Shaping a minibinder for the Mini-circle protein

This site on the Mini-circle protein of Brachybacterium phenoliresistens mixes aromatic and aliphatic side chains with histidines and charges of both signs. A binder must cover greasy surface without stranding polar groups away from water. All structures and outcomes here are computed, not measured, and real binding may differ.

Target sequence: MPFFAPSTHGNEPAELASFLDQQCAQLRTTVHGLTDDQVRAAPTASGLSLAGLLAHVAQVVHASLSSVAMAPRTFELSQYAELNERIGLDGIFGGAETPDLSRDELLAVYDRGIALIRDPTVRDVPLDREIPLPDAPWAPPDFHIDARWMWLHLCTEVARHVGHADIIREAIDGATSFDLNDAVDAAEHTAE

Starting binder, 63 residues in three helices: GKKSLLEQIIEILKIDPLNITAQMVAADAIEEAEENGDDDADDEFSLSLEDAEELKEFVLENR

Each variant is built on the incumbent, the best design so far, and its changes carry forward only if it takes over. Residues belong to the binder unless marked as the target's.

1. Problem: Predict the consequence of I15K+D28M+V59L for target engagement. Solution: Engagement is predicted to strengthen, and this becomes the incumbent. On helix 1, K15 trades packing against target L48 for a salt bridge to target E97. On helix 2, M28 keeps target L77 and P134 and adds F75, E76 and Y80, plausibly suiting this largely greasy patch better than aspartate. On helix 3, L59 still touches target W138.

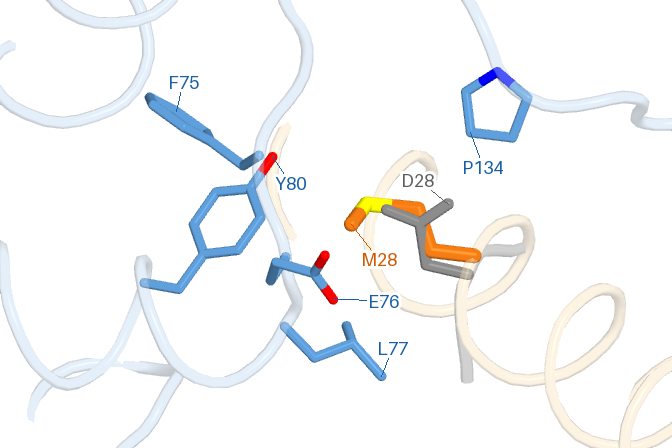
D28M, with the old side chain gray, the new one orange, and target F75, E76, L77, Y80 and P134 blue. Each close-up shows one of several predicted models, with close polar atoms joined by dashes; only those that persist from model to model count as bonds in the text.

2. Problem: Is I9V+K15H+A22Y a good or bad idea for binding? Solution: Bad; predicted binding drops. H15 reaches target R160 through a backbone hydrogen bond but loses the salt bridge. V9 stays against target F93, while Y22 on helix 2 adds hydrogen bonds to the target backbone. Q8 and I12 lose target F93, suggesting that tyrosine crowds them.

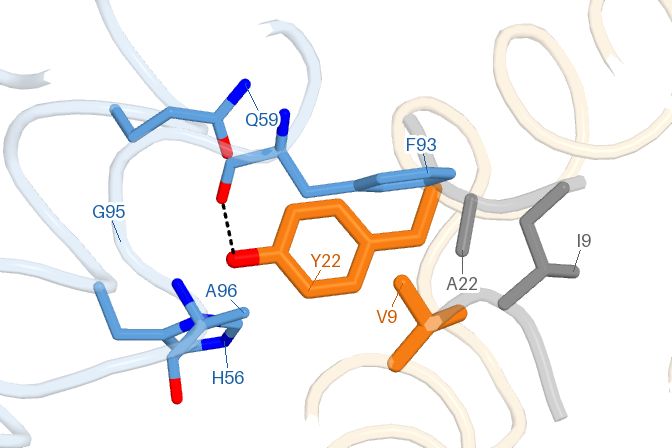
A22Y and I9V with target H56, F93 and A96.

3. Problem: Does L18I+A22V+A29R outperform the incumbent at binding? Solution: No, it is predicted to underperform. I18, V22 and R29 firm up marginal contacts with target H153, F93 and L77, respectively. However, T21 loses its hydrogen bond to target Q59, and M28 loses target F75. These mixed shifts leave the cause unclear.

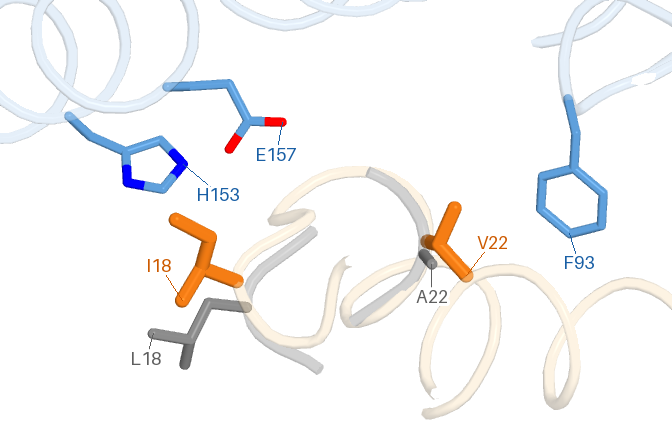
L18I and A22V with target F93, H153 and E157.

4. Problem: What does Q23M+V25F+L59E do to affinity? Solution: It sharply reduces predicted affinity, and the binder cannot be placed reliably. In the incumbent, Q23 hydrogen-bonds to target W138, L59 lies against that ring, and V25 sits among target L77, Y80, I92 and F93. A lost bond, added charge or excess bulk could each be responsible.

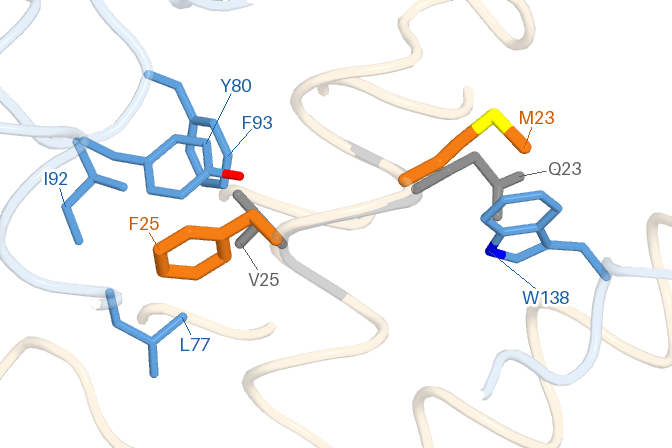
V25F and Q23M with target L77, Y80, I92, F93 and W138.

5. Problem: Say whether Q8M+A22L+L59N compromises binding. Solution: Yes, predicted binding is severely compromised, and no trustworthy bound arrangement emerges. Q8 and A22 start near target F93, where leucine may be too large, and asparagine may cover target W138 less well than L59.

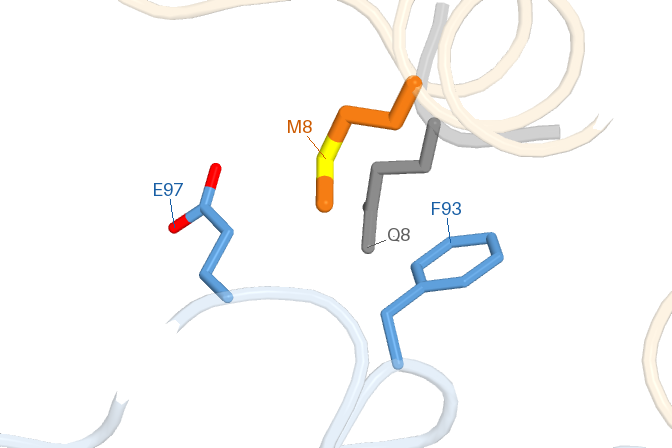
Q8M with target F93 and E97.

6. Problem: Predict how I9V+F45W+L59V affects engagement. Solution: Much weaker engagement is expected. Loop residue W45 keeps target S78, A81 and I92 and adds G91, and both valines retain their partners. M28 loses target F75 and L60 loses target P137, but other contacts appear, so the contacts hardly explain so large a fall.

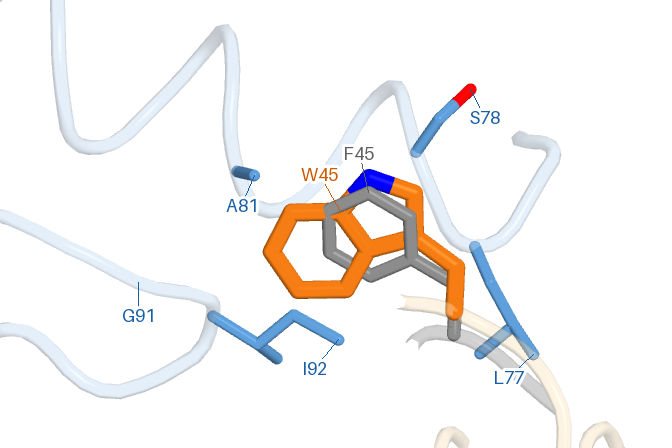
F45W with target S78, A81, G91 and I92.

7. Problem: I9L+D16E+L60Y: good idea or bad? Solution: Neither; predicted binding holds about steady, and the incumbent stays. L9 and Y60 keep the same partners. In the loop after helix 1, E16 swaps a salt bridge with target R160 for a hydrogen bond to target H56, but still holds a negative charge near target E157.

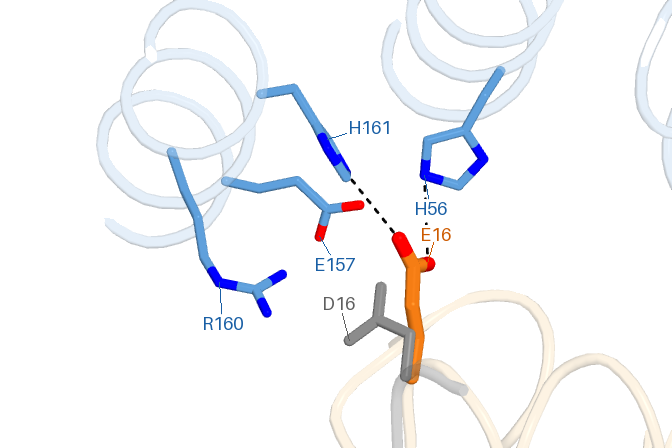
D16E with target H56, E157, R160 and H161.

8. Problem: Does D16Q+L18D+M28Q outperform the incumbent? Solution: Yes, it is predicted to bind better and takes over. Neutral Q16 hydrogen-bonds to target H56 and E157, plausibly relieving repulsion. D18, replacing a leucine that only grazes target H153, forms a backbone hydrogen bond there and takes on the salt bridge to target R160. Q28 packs less widely than methionine but hydrogen-bonds to the backbone of target F75.

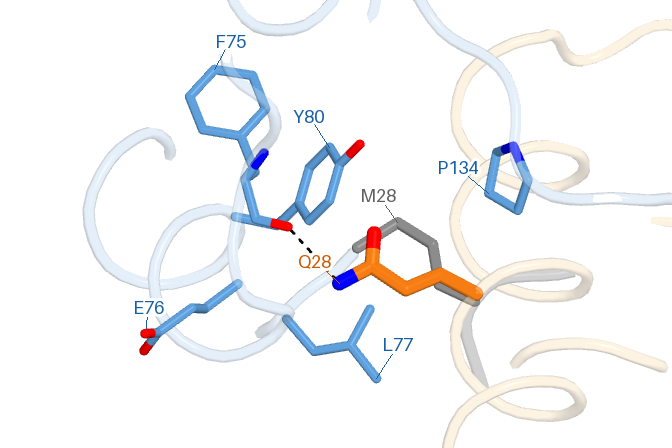
M28Q with target F75, L77 and P134.

9. Problem: What does I9R+Q23I+I30V do to affinity? Solution: It greatly reduces modelled affinity. R9 leaves target F93, as do Q8 and I12, and the K15 salt bridge breaks, suggesting that charge here displaces helix 1. At target W138, I23 offers packing in place of a hydrogen bond, and the shorter V30 loses touch.

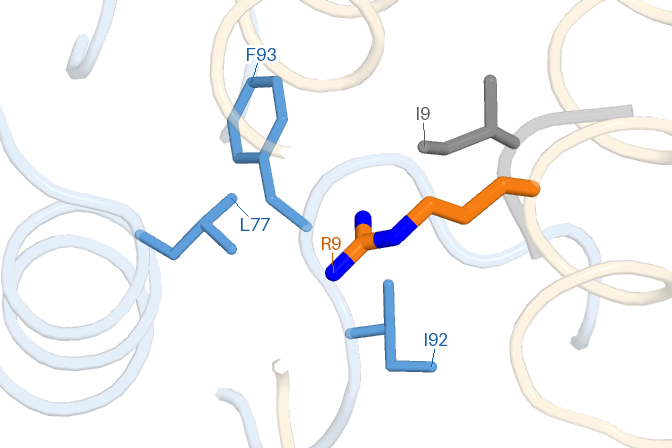
I9R with target L77, I92 and F93.

10. Problem: Say whether D18A+A27Q+L59H compromises binding. Solution: Yes, computed binding suffers badly. A18 forfeits the salt bridge to target R160. Q27 gains a hydrogen bond to the backbone of target D135, but both it and H59 leave target W138, and Q23 loses its bond to that ring. Damage at either patch could matter.

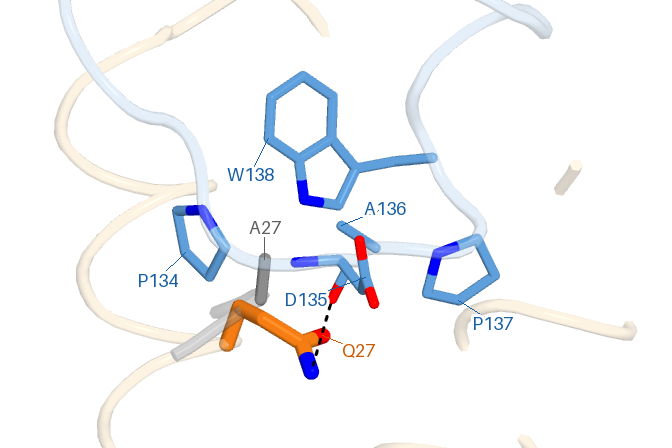
A27Q with target P134, D135, A136 and W138.

11. Problem: Predict the consequence of K15I+Q28D+L59A for engagement. Solution: Far weaker engagement is predicted. I15 loses the bridge to target E97. D28 loses the bond to target F75 and puts a charge against nonpolar target L77 and P134. A59 still touches target W138, though it presumably covers less.

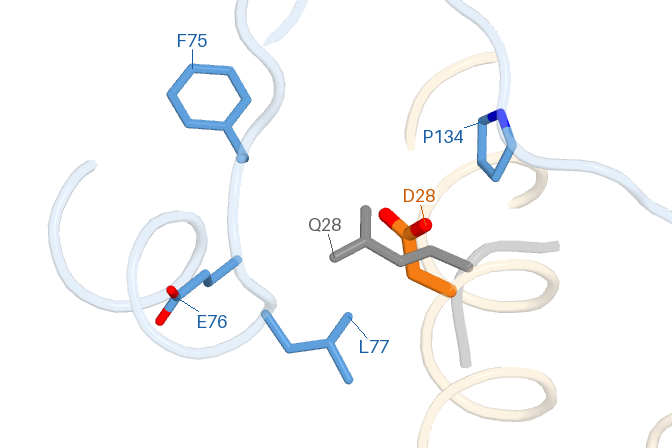
Q28D with target F75, E76, L77 and P134.

12. Problem: Is I12P+Q23M+L59A a good or bad idea? Solution: Bad; binding is expected to drop. M23 and A59 touch target W138, but the Q23 hydrogen bond is gone. P12 keeps target F93 while Q8 and I9 lose it, perhaps because proline distorts helix 1.

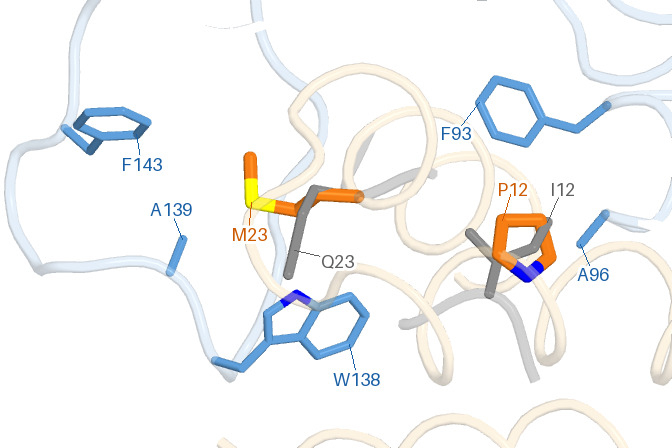
I12P and Q23M with target F93 and W138.

13. Problem: Does I12V+N19D+K56L outperform the incumbent? Solution: Yes, modelled binding improves, and all three changes carry forward. On helix 3, L56 rests against target W138, which lysine only brushes, so added hydrophobic cover is a plausible cause. V12 keeps target F93, A22 now settles against it, and loop residue 19 remains peripheral.

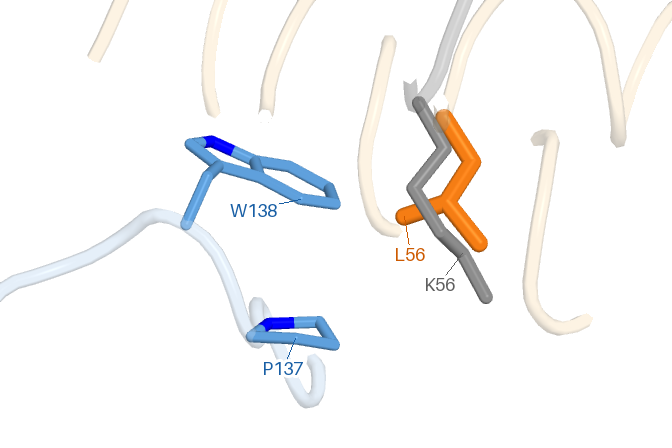
K56L with target P137 and W138.

14. Problem: What does L5A+F45L+L60I do to affinity? Solution: It reduces predicted affinity. L45 keeps target A81 and I92 but loses L77 and S78. I60 leaves target P137 and scarcely reaches W138. Position 5 is marginal either way, so thinner packing at the other two seems the likelier cause.

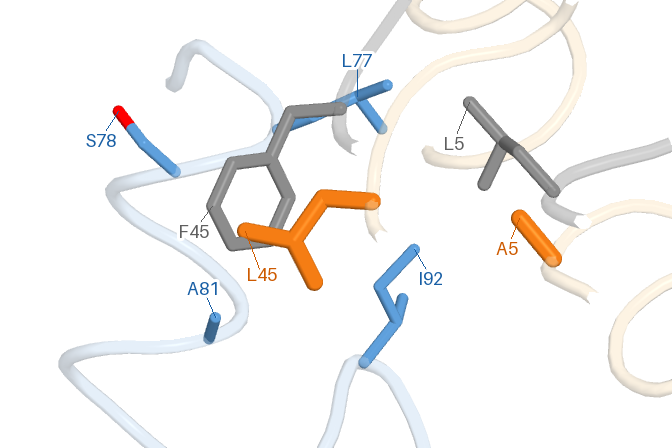
F45L and L5A with target L77, S78, A81 and I92.

15. Problem: Say whether T21V+E32D+F58W compromises binding. Solution: It does not; predicted binding strengthens, giving a new incumbent. On helix 2, V21 gives up a hydrogen bond to target S64, keeps target Y80 and gains target V60 and A63, neighbors that should suit a methyl group. The shorter D32 withdraws from target L77 and the like charge of target E76, possibly easing repulsion. W58 makes no lasting target contact.

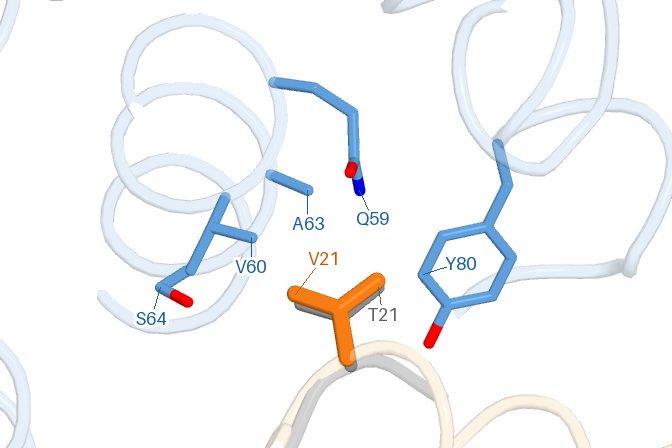
T21V with target V60, A63, S64 and Y80.

16. Problem: Predict how K15E+A27V+L59V affects engagement. Solution: Much weaker engagement is expected. Reversing the charge at 15 removes the bridge to target E97, and neighboring Q16 loses its bonds to target H56 and E157, either of which may contribute. Both valines retain target W138, and V27 adds target A136, but L60 loses target P137.

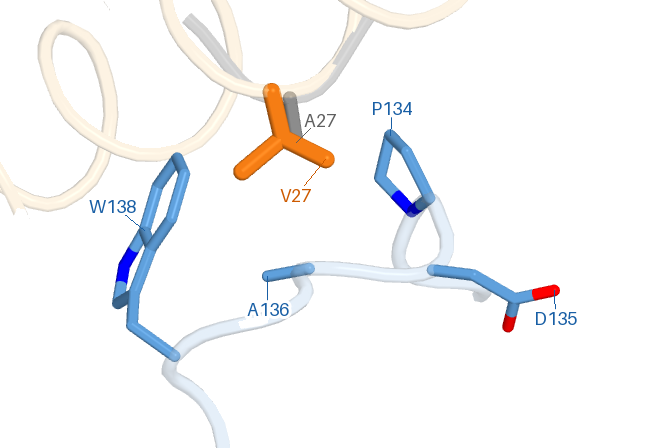
A27V with target P134, A136 and W138.

17. Problem: A22I+F45Y+L59Y: good idea or bad? Solution: Bad; predicted binding drops steeply. I22 keeps target F93, Y45 loses target L77, and Y59 adds a hydrogen bond to target W138. The K15 salt bridge and the Q16 bonds to target H56 and E157 disappear, suggesting that extra bulk shifts the binder.

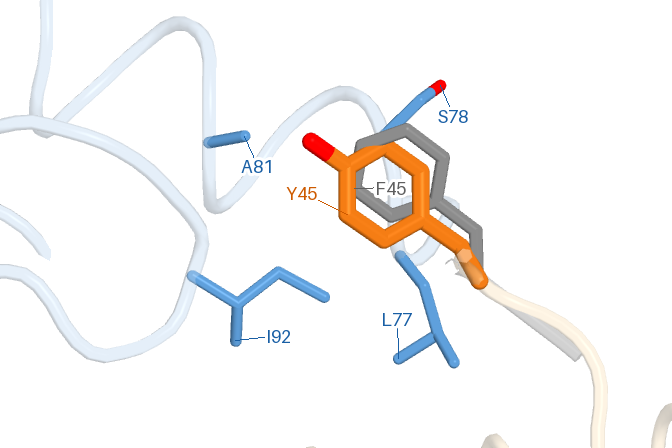
F45Y with target L77, S78, A81 and I92.

The best design is variant 15, which is predicted to bind far better than the start. It carries I12V+I15K+D16Q+L18D+N19D+T21V+D28Q+E32D+K56L+F58W+V59L.

Final sequence: GKKSLLEQIIEVLKKQPDDIVAQMVAAQAIEDAEENGDDDADDEFSLSLEDAEELLEWLLENR

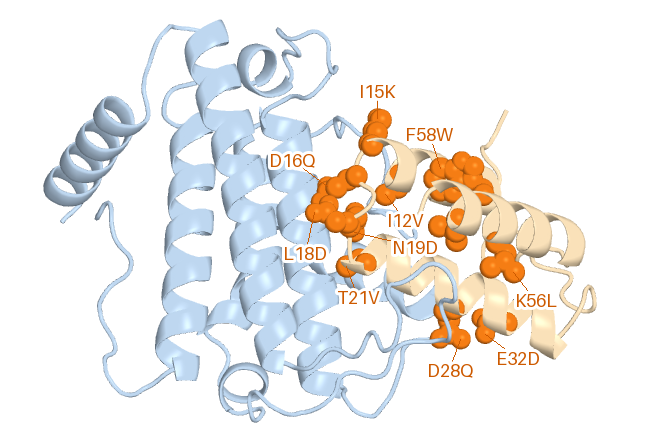
The final complex, with the target pale blue, the binder pale orange, and side chains that differ from the start as orange spheres.

What does this target want? Changes always come in threes, so preferences at single positions are inferences. The predictions favor hydrophobic cover for target P137 and W138, using leucines at 56, 59 and 60, supported by A27, I30 and a hydrogen bond from Q23. Every variant that replaces L59 or Q23 fares worse. Across target L77, Y80, I92 and F93, they favor aliphatic side chains at 9, 12, 21 and 25, alanine at 22, phenylalanine at 45 and an uncharged residue at 28.

For the polar patch, the predictions favor K15 opposite target E97, neutral Q16 beside target H56 and E157, and D18 opposite target R160. They disfavor enlarging 22 or 27, arginine at 9, proline at 12, acids at 16 or 28, and giving up either salt bridge.